# Side-chain swaps in an antibody Fv against dynein light chain roadblock-type 2

The surface covered by this antibody Fv on dynein light chain roadblock-type 2, from Oreochromis niloticus, comprises the N-terminal segment, an acidic loop leading into a strand, and a helical face bearing arginines and hydrophobic side chains. All structures and binding outcomes here come from computation rather than measurement.

Target sequence: MFLVEQGEEVEAQMKRIEATKGVIGTLVVDPDGVPIRSTLDQSMTLQYAGQLRQLVILARSAVRDIDPQNDLSALRVRSKSNEIIVVTENNYLVIGIQKLPEPDISMSREVGVLAVLQHPFLSA

Starting Fv: VH: QVQLQQSGADLVRPGASVKLSCTASGFKILFNVIHWVKQRPEQGLEWIGRIEPGDGLTKYAPKFQDKATLTADTSSNTAYLQLSSLTSEDTAVYYCGRPSTDDSWGQGTTLTVSS VL: DIVMTQSQKLMSTSVGDRVSITCKASQIITNLLAWYQQKPGQSPKPLIYLASIRYTGVPDRFTGSGSGTDFTLTINNVQSDDLADYFCLQRYQLPYTFGAGTKLELK

Here is the predicted structure of the unmutated complex.
């Protein structure tokens, strides 16, 4: 039995995200924009669902305007404290919130943020 | 304040077509999904379909697939329901609505199809 | 199509009472069910989604319960303002379908 009628791929993406290390929250938003599954409290669920749906609509428009034969499949938004991944599946949004690891000098360099800053062009 | 303002009551003859409008204020239809619902006293509420104006994506109930056409104009912030080949069975109140966490419905448009 | 059955067409109650309105789906719909309130001459007003979550602004005397096929809207401490038609909507499978409604009136 699937969570939603067209749910096999949605459940697969949800499981993949839930299995990812550091994920502290997950949401599923249906094609109408209604959150149908969330690990967050109600106020945070409404905030994430609303804000990310608007961002996805704009990102999809940009992708299609650049190449009309392309389409958005995923969106990653990295902030100071976390990374949000939004996967689009059958017009559902499958959303994961991943807490970034505490900075450690070796860890930061492996994640690549410091590697980008140490790139010869950027560090010149 | 969020509002969906629908076009006024209409009286039409059988066989004609009609286009009902639903104009949003307080939000942009570009970022939302607009649903249409038909209400008759004996048949209750029937879901007609939905449109996602950002993508132009539409879905229809099978019963309305050959009767209804949903369109939207994001520049005027207005969604439309077109009904074709009208019969007395199309006499009803028609609602538009935005499903969301603060779900809202228009005031309804009464359509009367009469010879 | 999924048929939504509200077996109680009309229910009489008194102010202050507790009322339970039922809705049964013809197949399992998980918790993808909503409840709406409609007063005469007005458009429907959303009450509950995902079977049990109140929409913003809905008083906590309205509670929803159930999953699978059997769902209940409970109104505690009924007020005169609660006299209306109540109907369920399944959002599991297209086409979305409504129950026929339950009218709540005062004795």
């Amino acid at each position: 039995m699937f969570l939603v009628e067209q749910g096999e791929e949605v459940e697969a993406q949800m499981k993949r995200i839930e299995a990812t290390k550091g994920v502290i929250g997950t949401l599923v938003v249906d094609p109408d924009g209604v959150p149908i599954r969330s690990t967050l409290d109600q106020s945070m669920t409404l905030q994430y669902a609303g804000q990310l749906r608007q961002l996805v609509i704009l990102a999809r428009s940009a992708v299609r305007d650049i190449d009309p034969q392309n389409d958005l499949s995923a969106l990653r938004v990295r902030s100071k404290s976390n990374e949000i991944i939004v996967v689009t599946e059958n017009n559902y949004l499958v959303i994961g919130i991943q807490k970034l690891p505490e900075p450690d000098i070796s860890m930061s360099r492996e994640v690549g943020v410091l590697a980008v800053l140490q790139h010869p062009f950027l560090s010149a | 304040q969020v509002q969906l303002q629908q076009s006024g009551a209409d009286l039409v003859r059988p066989g004609a077509s009609v286009k009902l409008s639903c104009t949003a204020s307080g939000f942009k239809i570009l970022f939302n999904v607009i649903h249409w619902v038909k209400q008759r006293p004996e048949q209750g509420l029937e879901w007609i379909g939905r449109i996602e104006p950002g993508d132009g994506l539409t879905k229809y109930a099978p019963k309305f697939q050959d009767k209804a056409t949903l369109t939207a104009d994001t520049s005027s912030n207005t969604a439309y329901l077109q009904l074709s080949s009208l019969t007395s069975e199309d006499t009803a109140v028609y609602y538009c609505g935005r499903p969301s966490t603060d779900d809202s419905w228009g005031q309804g448009t009464t359509l009367t199809v009469s010879s | 199509d999924i048929v939504m059955t509200q077996s109680q067409k009309l229910m009489s109650t008194s102010v202050g009472d507790r009322v339970s309105i039922t809705c049964k789906a013809s197949q399992i719909i998980t918790n993808l069910l909503a409840w709406y309130q409609q007063k005469p001459g007005q458009s429907p007003k959303p009450l509950i989604y995902l079977a049990s979550i109140r929409y913003t602004g809905v008083p906590d005397r309205f509670t929803g319960s159930g999953s699978g096929t059997d769902f209940t809207l409970t109104i505690n401490n009924v007020q005169s303002d609660d006299l209306a038609d109540y109907f369920c909507l399944q959002r599991y499978q297209l086409p979305y379908t409504f129950g026929a409604g339950t009218k709540l009136e005062l004795k």

Binder residues carry the prefix H: (heavy chain) or L: (light chain), and target residues have none. Numbering is sequential along each chain. Each step is compared with the template, the best design so far.

## Step 1. H:L57E, H:S100A, L:R54K and L:L94M

Together, these swaps increase predicted affinity. In CDR-H2, H:Leu57 only grazes Asn91, whereas H:Glu57 hydrogen-bonds to it, a natural pairing of carboxylate and amide. H:Ala100, L:Lys54 and L:Met94 remain, like their predecessors, in marginal contact with Val34, Gln42 and Glu5, respectively. The new bond may contribute, but no swap is isolated. All four enter the template.

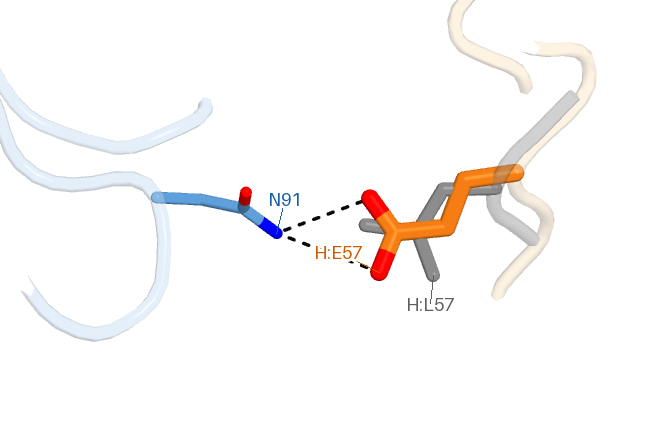
H:L57E beside Asn91, with the old side chain gray, the new one orange and target residues blue. Each close-up shows one of several predicted models, with close polar atoms joined by dashes; the text goes by what most predictions agree on, which may be fewer bonds.

## Step 2. H:E57D, L:Y49A, L:L50G and L:R91L

This variant underperforms greatly in silico. In the template, L:Arg91 of CDR-L3 forms salt bridges with Asp30 and Asp32, L:Tyr49 rests against Val34, L:Leu50 meets Ile36, and H:Glu57 bonds to Asn91. The variant cannot be placed reliably, so its contacts are unknown. Removing a positive charge and two packing side chains is a plausible cause.

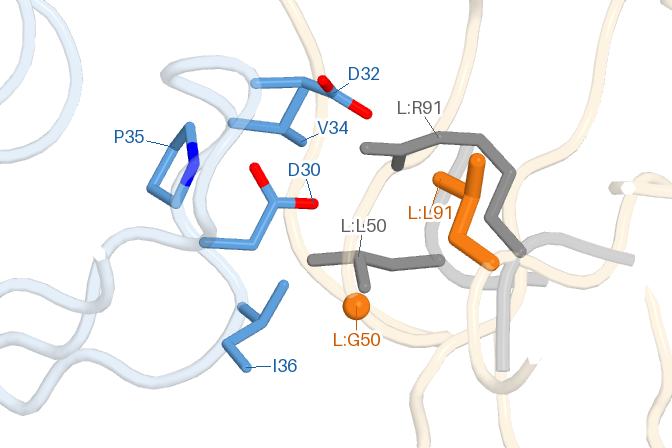
L:R91L and L:L50G with Asp30, Asp32, Val34, Pro35 and Ile36.

## Step 3. L:I28V

Predicted affinity is essentially unchanged. L:Ile28 in CDR-L1 lies against Met1, and the shorter valine keeps no lasting contact. Elsewhere, L:Lys54 gains a backbone hydrogen bond with Gln42. The Met1 contact appears dispensable, and the template stands.

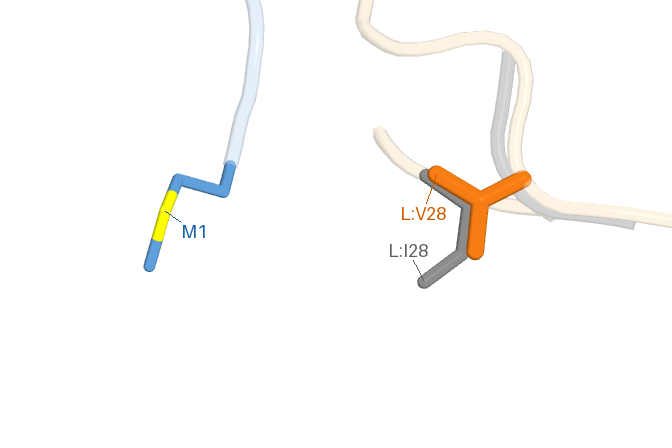
L:I28V beside Met1.

## Step 4. L:Y92F

The variant performs on a par with the template in silico. Phenylalanine at this CDR-L3 position covers Val4 and Glu5 just as tyrosine does, suggesting that the ring matters more than the hydroxyl. L:Tyr92 stays.

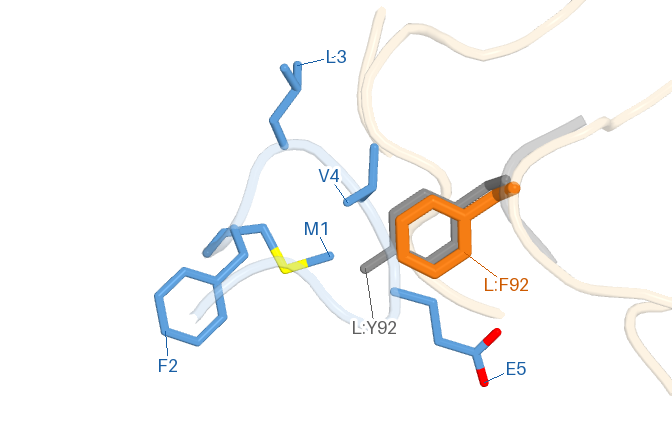
L:Y92F alongside Met1 through Glu5.

## Step 5. L:Y96N

Predicted affinity decreases. L:Tyr96 in CDR-L3 hydrogen-bonds to Asp32, while asparagine, though polar, is probably too short to reach it. L:Tyr92 also shifts its packing from Glu5 to Leu3, and both the L:Gln93 hydrogen bond to Glu5 and the L:Ile28 contact with Met1 disappear. The swap is discarded.

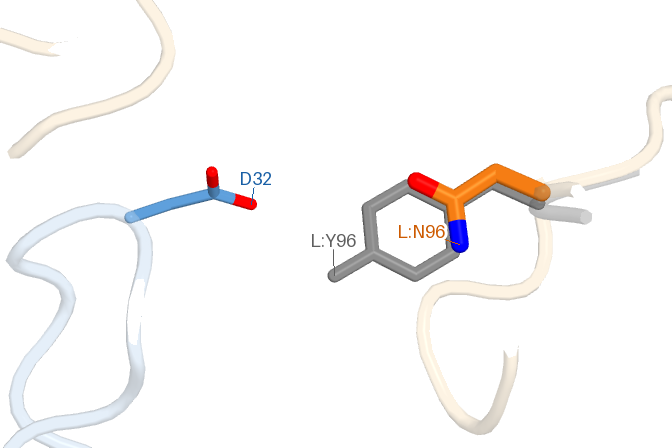
L:Y96N near Asp32.

## Step 6. L:Y96R

With arginine, predicted affinity holds roughly level. A salt bridge to Asp32 replaces the tyrosine hydrogen bond, and H:His35 gains packing against the same aspartate. However, hydrogen bonds from H:Arg50 to the Pro31 backbone and from L:Gln93 to Glu5 are lost, perhaps offsetting the gain. Comparison with asparagine suggests that this position needs a donor long enough to reach Asp32. The template keeps tyrosine.

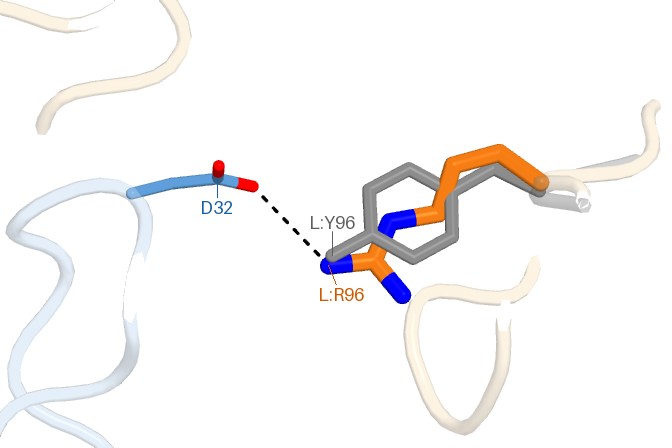
L:Y96R near Asp32.

## Step 7. L:L32V, L:L50A, L:K54D and L:Y96L

A large decrease in predicted affinity follows. L:Val32 loses the Ile36 contact that leucine makes from CDR-L1, although L:Ala50 still reaches Ile36. L:Asp54, like the lysine, only brushes Gln42. L:Leu96 cannot hydrogen-bond to Asp32, a loss consistent with step 5 but not separable from the others. H:Arg50 also releases Pro31 and L:Ile28 leaves Met1, while H:His35 gains packing against Asp32. None of the swaps is kept.

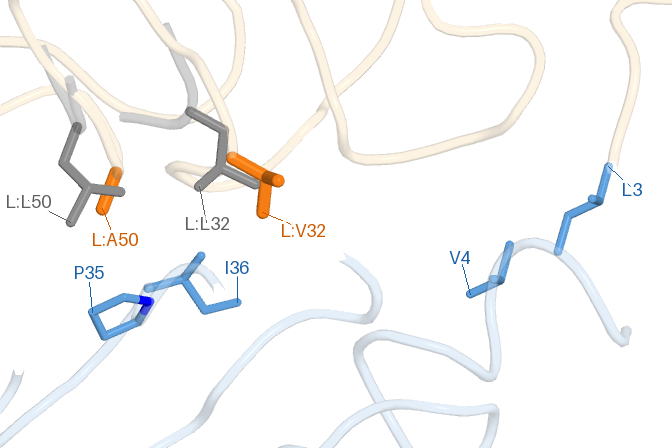
L:L32V and L:L50A with Leu3, Val4, Pro35 and Ile36.

## Step 8. H:V33A, H:E52F, H:E57D and L:Y96H

In silico, the combination underperforms by a wide margin. In the template, H:Val33 sits against Asp32, H:Glu52 forms a salt bridge with Arg53, H:Glu57 bonds to Asn91, and L:Tyr96 bonds to Asp32. No dependable binding geometry emerges for the variant. Phenylalanine cannot pair with a charge and the other replacements are smaller, so several interactions may weaken at once.

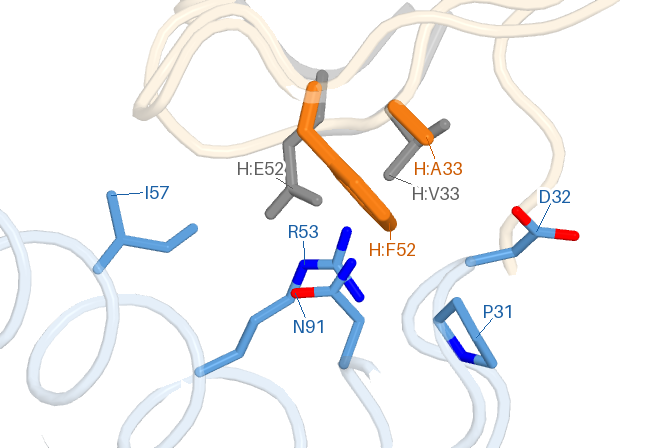
H:E52F and H:V33A with Pro31, Asp32, Arg53, Ile57 and Asn91.

## Step 9. H:L30R

This swap leaves predicted affinity about where it was. H:Leu30 in CDR-H1 skims Ile57, and the longer arginine also approaches Leu58 and Ser61 without engaging firmly. L:Ile28 loses its contact with Met1. The position seems peripheral, and leucine is retained.

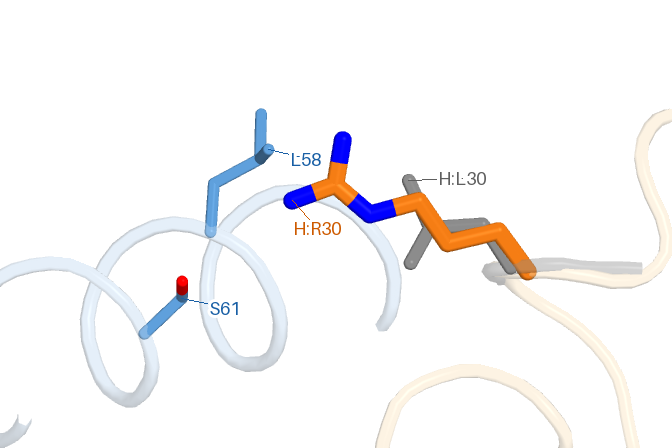
H:L30R near Leu58 and Ser61.

## Step 10. H:H35K

The variant outperforms the template in silico. H:His35 in CDR-H1 hydrogen-bonds to Asp32, yet the lysine has no persistent target contact. H:Ala100 gains packing against Gly33, while H:Arg50 comes near the like-charged Arg53. Packing is lost between H:Arg50 and Pro31, H:Thr101 and Leu46, and L:Tyr49 and Val34. These contacts do not explain the gain, though extra positive charge near the acidic loop might help. H:Lys35 joins the template.

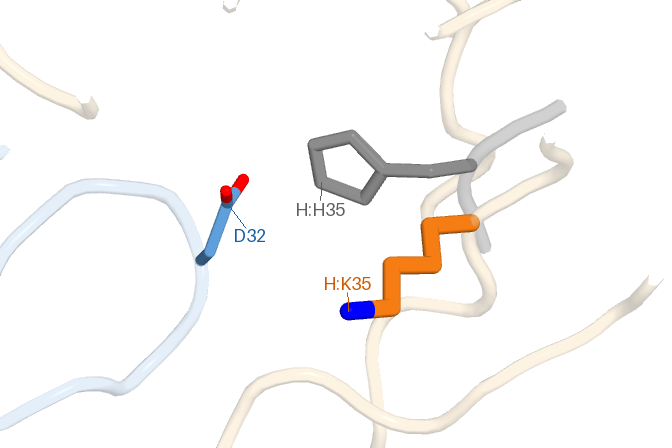
H:H35K near Asp32.

## Step 11. H:F31Y, H:V33K, L:T56N and L:Y92H

Predicted affinity decreases sharply. In the template, H:Phe31 of CDR-H1 nestles against Gln54, Ile57 and Leu58 and makes a backbone hydrogen bond with Arg53. H:Val33 meets Asp32, L:Tyr92 covers Val4 and Glu5, and L:Thr56 has no stable contact. The variant's placement is uncertain. An added hydroxyl or a long lysine could crowd these sites, but neither is tested alone, and the set is dropped.

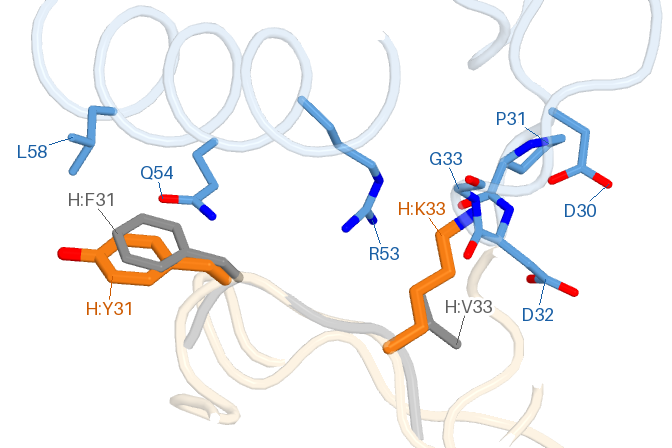
H:F31Y and H:V33K, laid onto the template's pose, with Asp30 through Gly33, Arg53, Gln54 and Leu58.

## Step 12. H:E52Y

This single swap underperforms severely in silico. The CDR-H2 glutamate forms a salt bridge with Arg53, whereas tyrosine leans against Ile57. H:Arg50 loses its hydrogen bond to the Pro31 backbone and no longer lies near Arg53. The likely lesson, consistent with step 8, is that hydrophobic contact cannot replace charge pairing here. H:Glu52 stays.

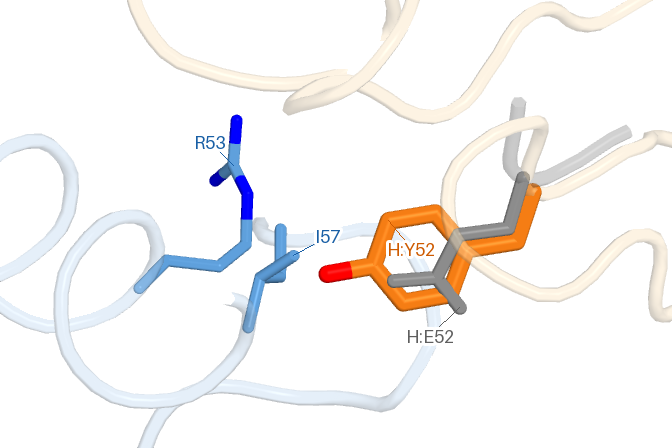
H:E52Y with Arg53 and Ile57.

## Step 13. H:N32E, L:I28V, L:K54Y and L:R91Y

These swaps bring a steep decrease in predicted affinity. In the template, H:Asn32 grazes Arg53, L:Ile28 touches Met1, L:Lys54 has a backbone hydrogen bond with Gln42, and L:Arg91 pairs with both loop aspartates while contacting Val34. The variant has no trustworthy pose. L:I28V was neutral alone, and losing L:Arg91, as in step 2, is a reasonable but unproven explanation. The template stands.

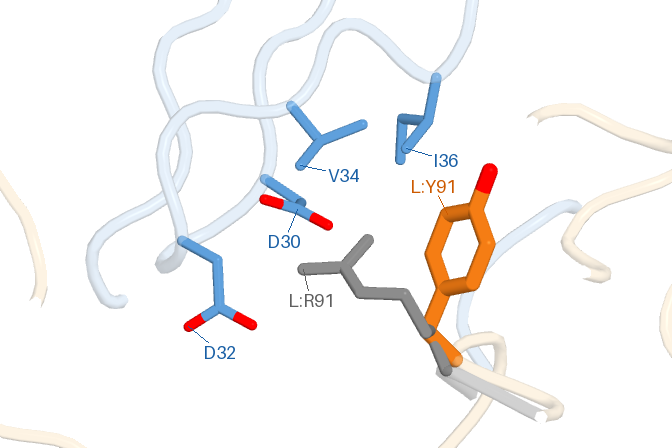
L:R91Y with Asp30, Asp32, Val34 and Ile36.

## Step 14. H:F31M, H:E52N, L:Y92D and L:Q93I

Once combined, these swaps underperform heavily in silico. The resulting complex is too uncertain to assign contacts. Chemically, methionine removes the ring facing Ile57 and Leu58, and asparagine lacks the charge that pairs with Arg53. L:Asp92 puts an acid where tyrosine meets Glu5, and L:Ile93 cannot supply glutamine's hydrogen bond to that residue. Given step 12, losing H:Glu52 probably contributes. None is adopted.

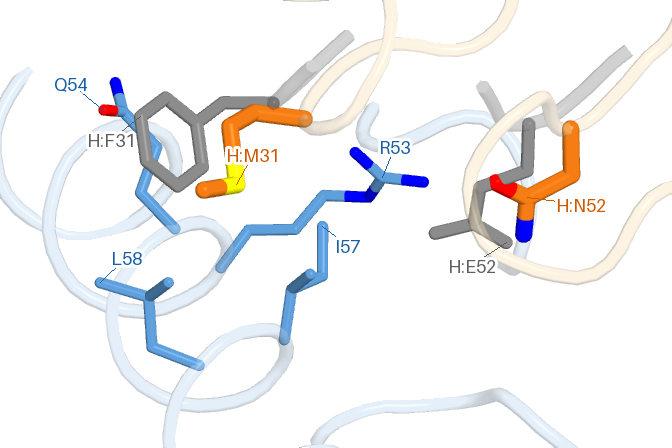
H:F31M and H:E52N with Arg53, Gln54, Ile57 and Leu58.

## Step 15. L:K54Y

No appreciable change in predicted affinity results. The backbone hydrogen bond between this CDR-L2 position and Gln42 gives way to a glancing contact. That bond seems to matter little, and this swap alone is unlikely to account for step 13. L:Lys54 is retained.

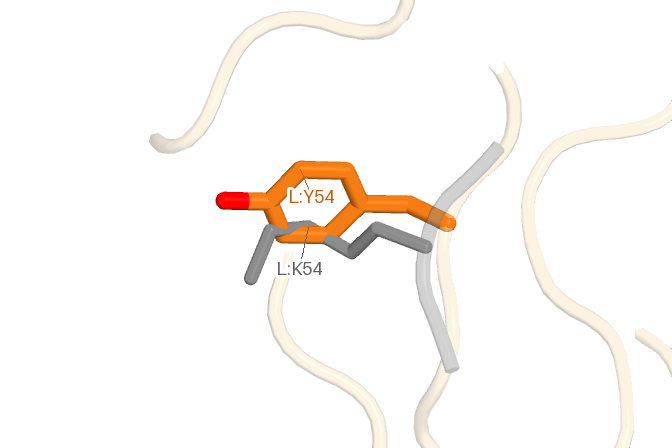
L:K54Y, with no target residue close enough to be drawn.

## The best design and the target's preferences

The best design is the template from step 10, carrying H:H35K, H:L57E, H:S100A, L:R54K and L:L94M. It outperforms the starting Fv in silico, and its interface is modelled with confidence.

Final Fv: VH: QVQLQQSGADLVRPGASVKLSCTASGFKILFNVIKWVKQRPEQGLEWIGRIEPGDGETKYAPKFQDKATLTADTSSNTAYLQLSSLTSEDTAVYYCGRPATDDSWGQGTTLTVSS VL: DIVMTQSQKLMSTSVGDRVSITCKASQIITNLLAWYQQKPGQSPKPLIYLASIKYTGVPDRFTGSGSGTDFTLTINNVQSDDLADYFCLQRYQMPYTFGAGTKLELK

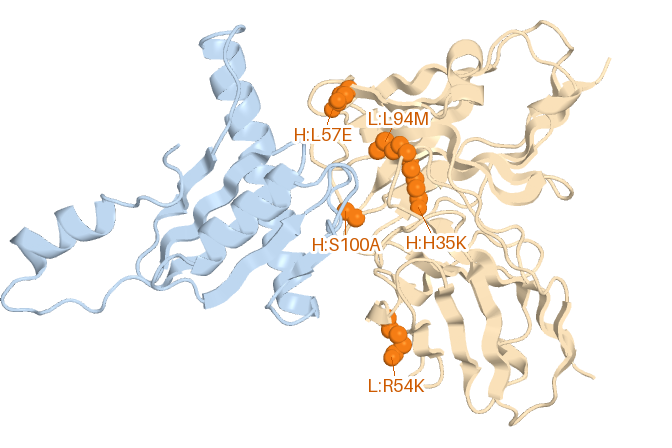
The final complex, with the target pale blue, the binder pale orange and side chains that differ from the start as orange spheres.

The predictions favor cations and long hydrogen-bond donors around the acidic loop: L:Arg91 for Asp30 and Asp32, H:Arg50 for Asp32, and tyrosine or arginine at L:96. Nearby, lysine is preferred to histidine at H:35, despite lacking a steady contact.

On the helical face, the favored design offers acids to the arginines, H:Glu52 to Arg53 and H:Asp55 to Arg64, with H:Phe31 against Ile57 and Leu58. Leucines at L:32 and L:50 cover Ile36, and either tyrosine or phenylalanine at L:92 covers Val4 and Glu5. H:30, L:28 and L:54 tolerate the single swaps tried.

The predictions argue most directly against trading H:Glu52 for an aromatic ring or shortening L:96 out of reach of Asp32. Replacing L:Arg91 or H:Phe31 also looks unfavorable, although that evidence comes only from combined swaps.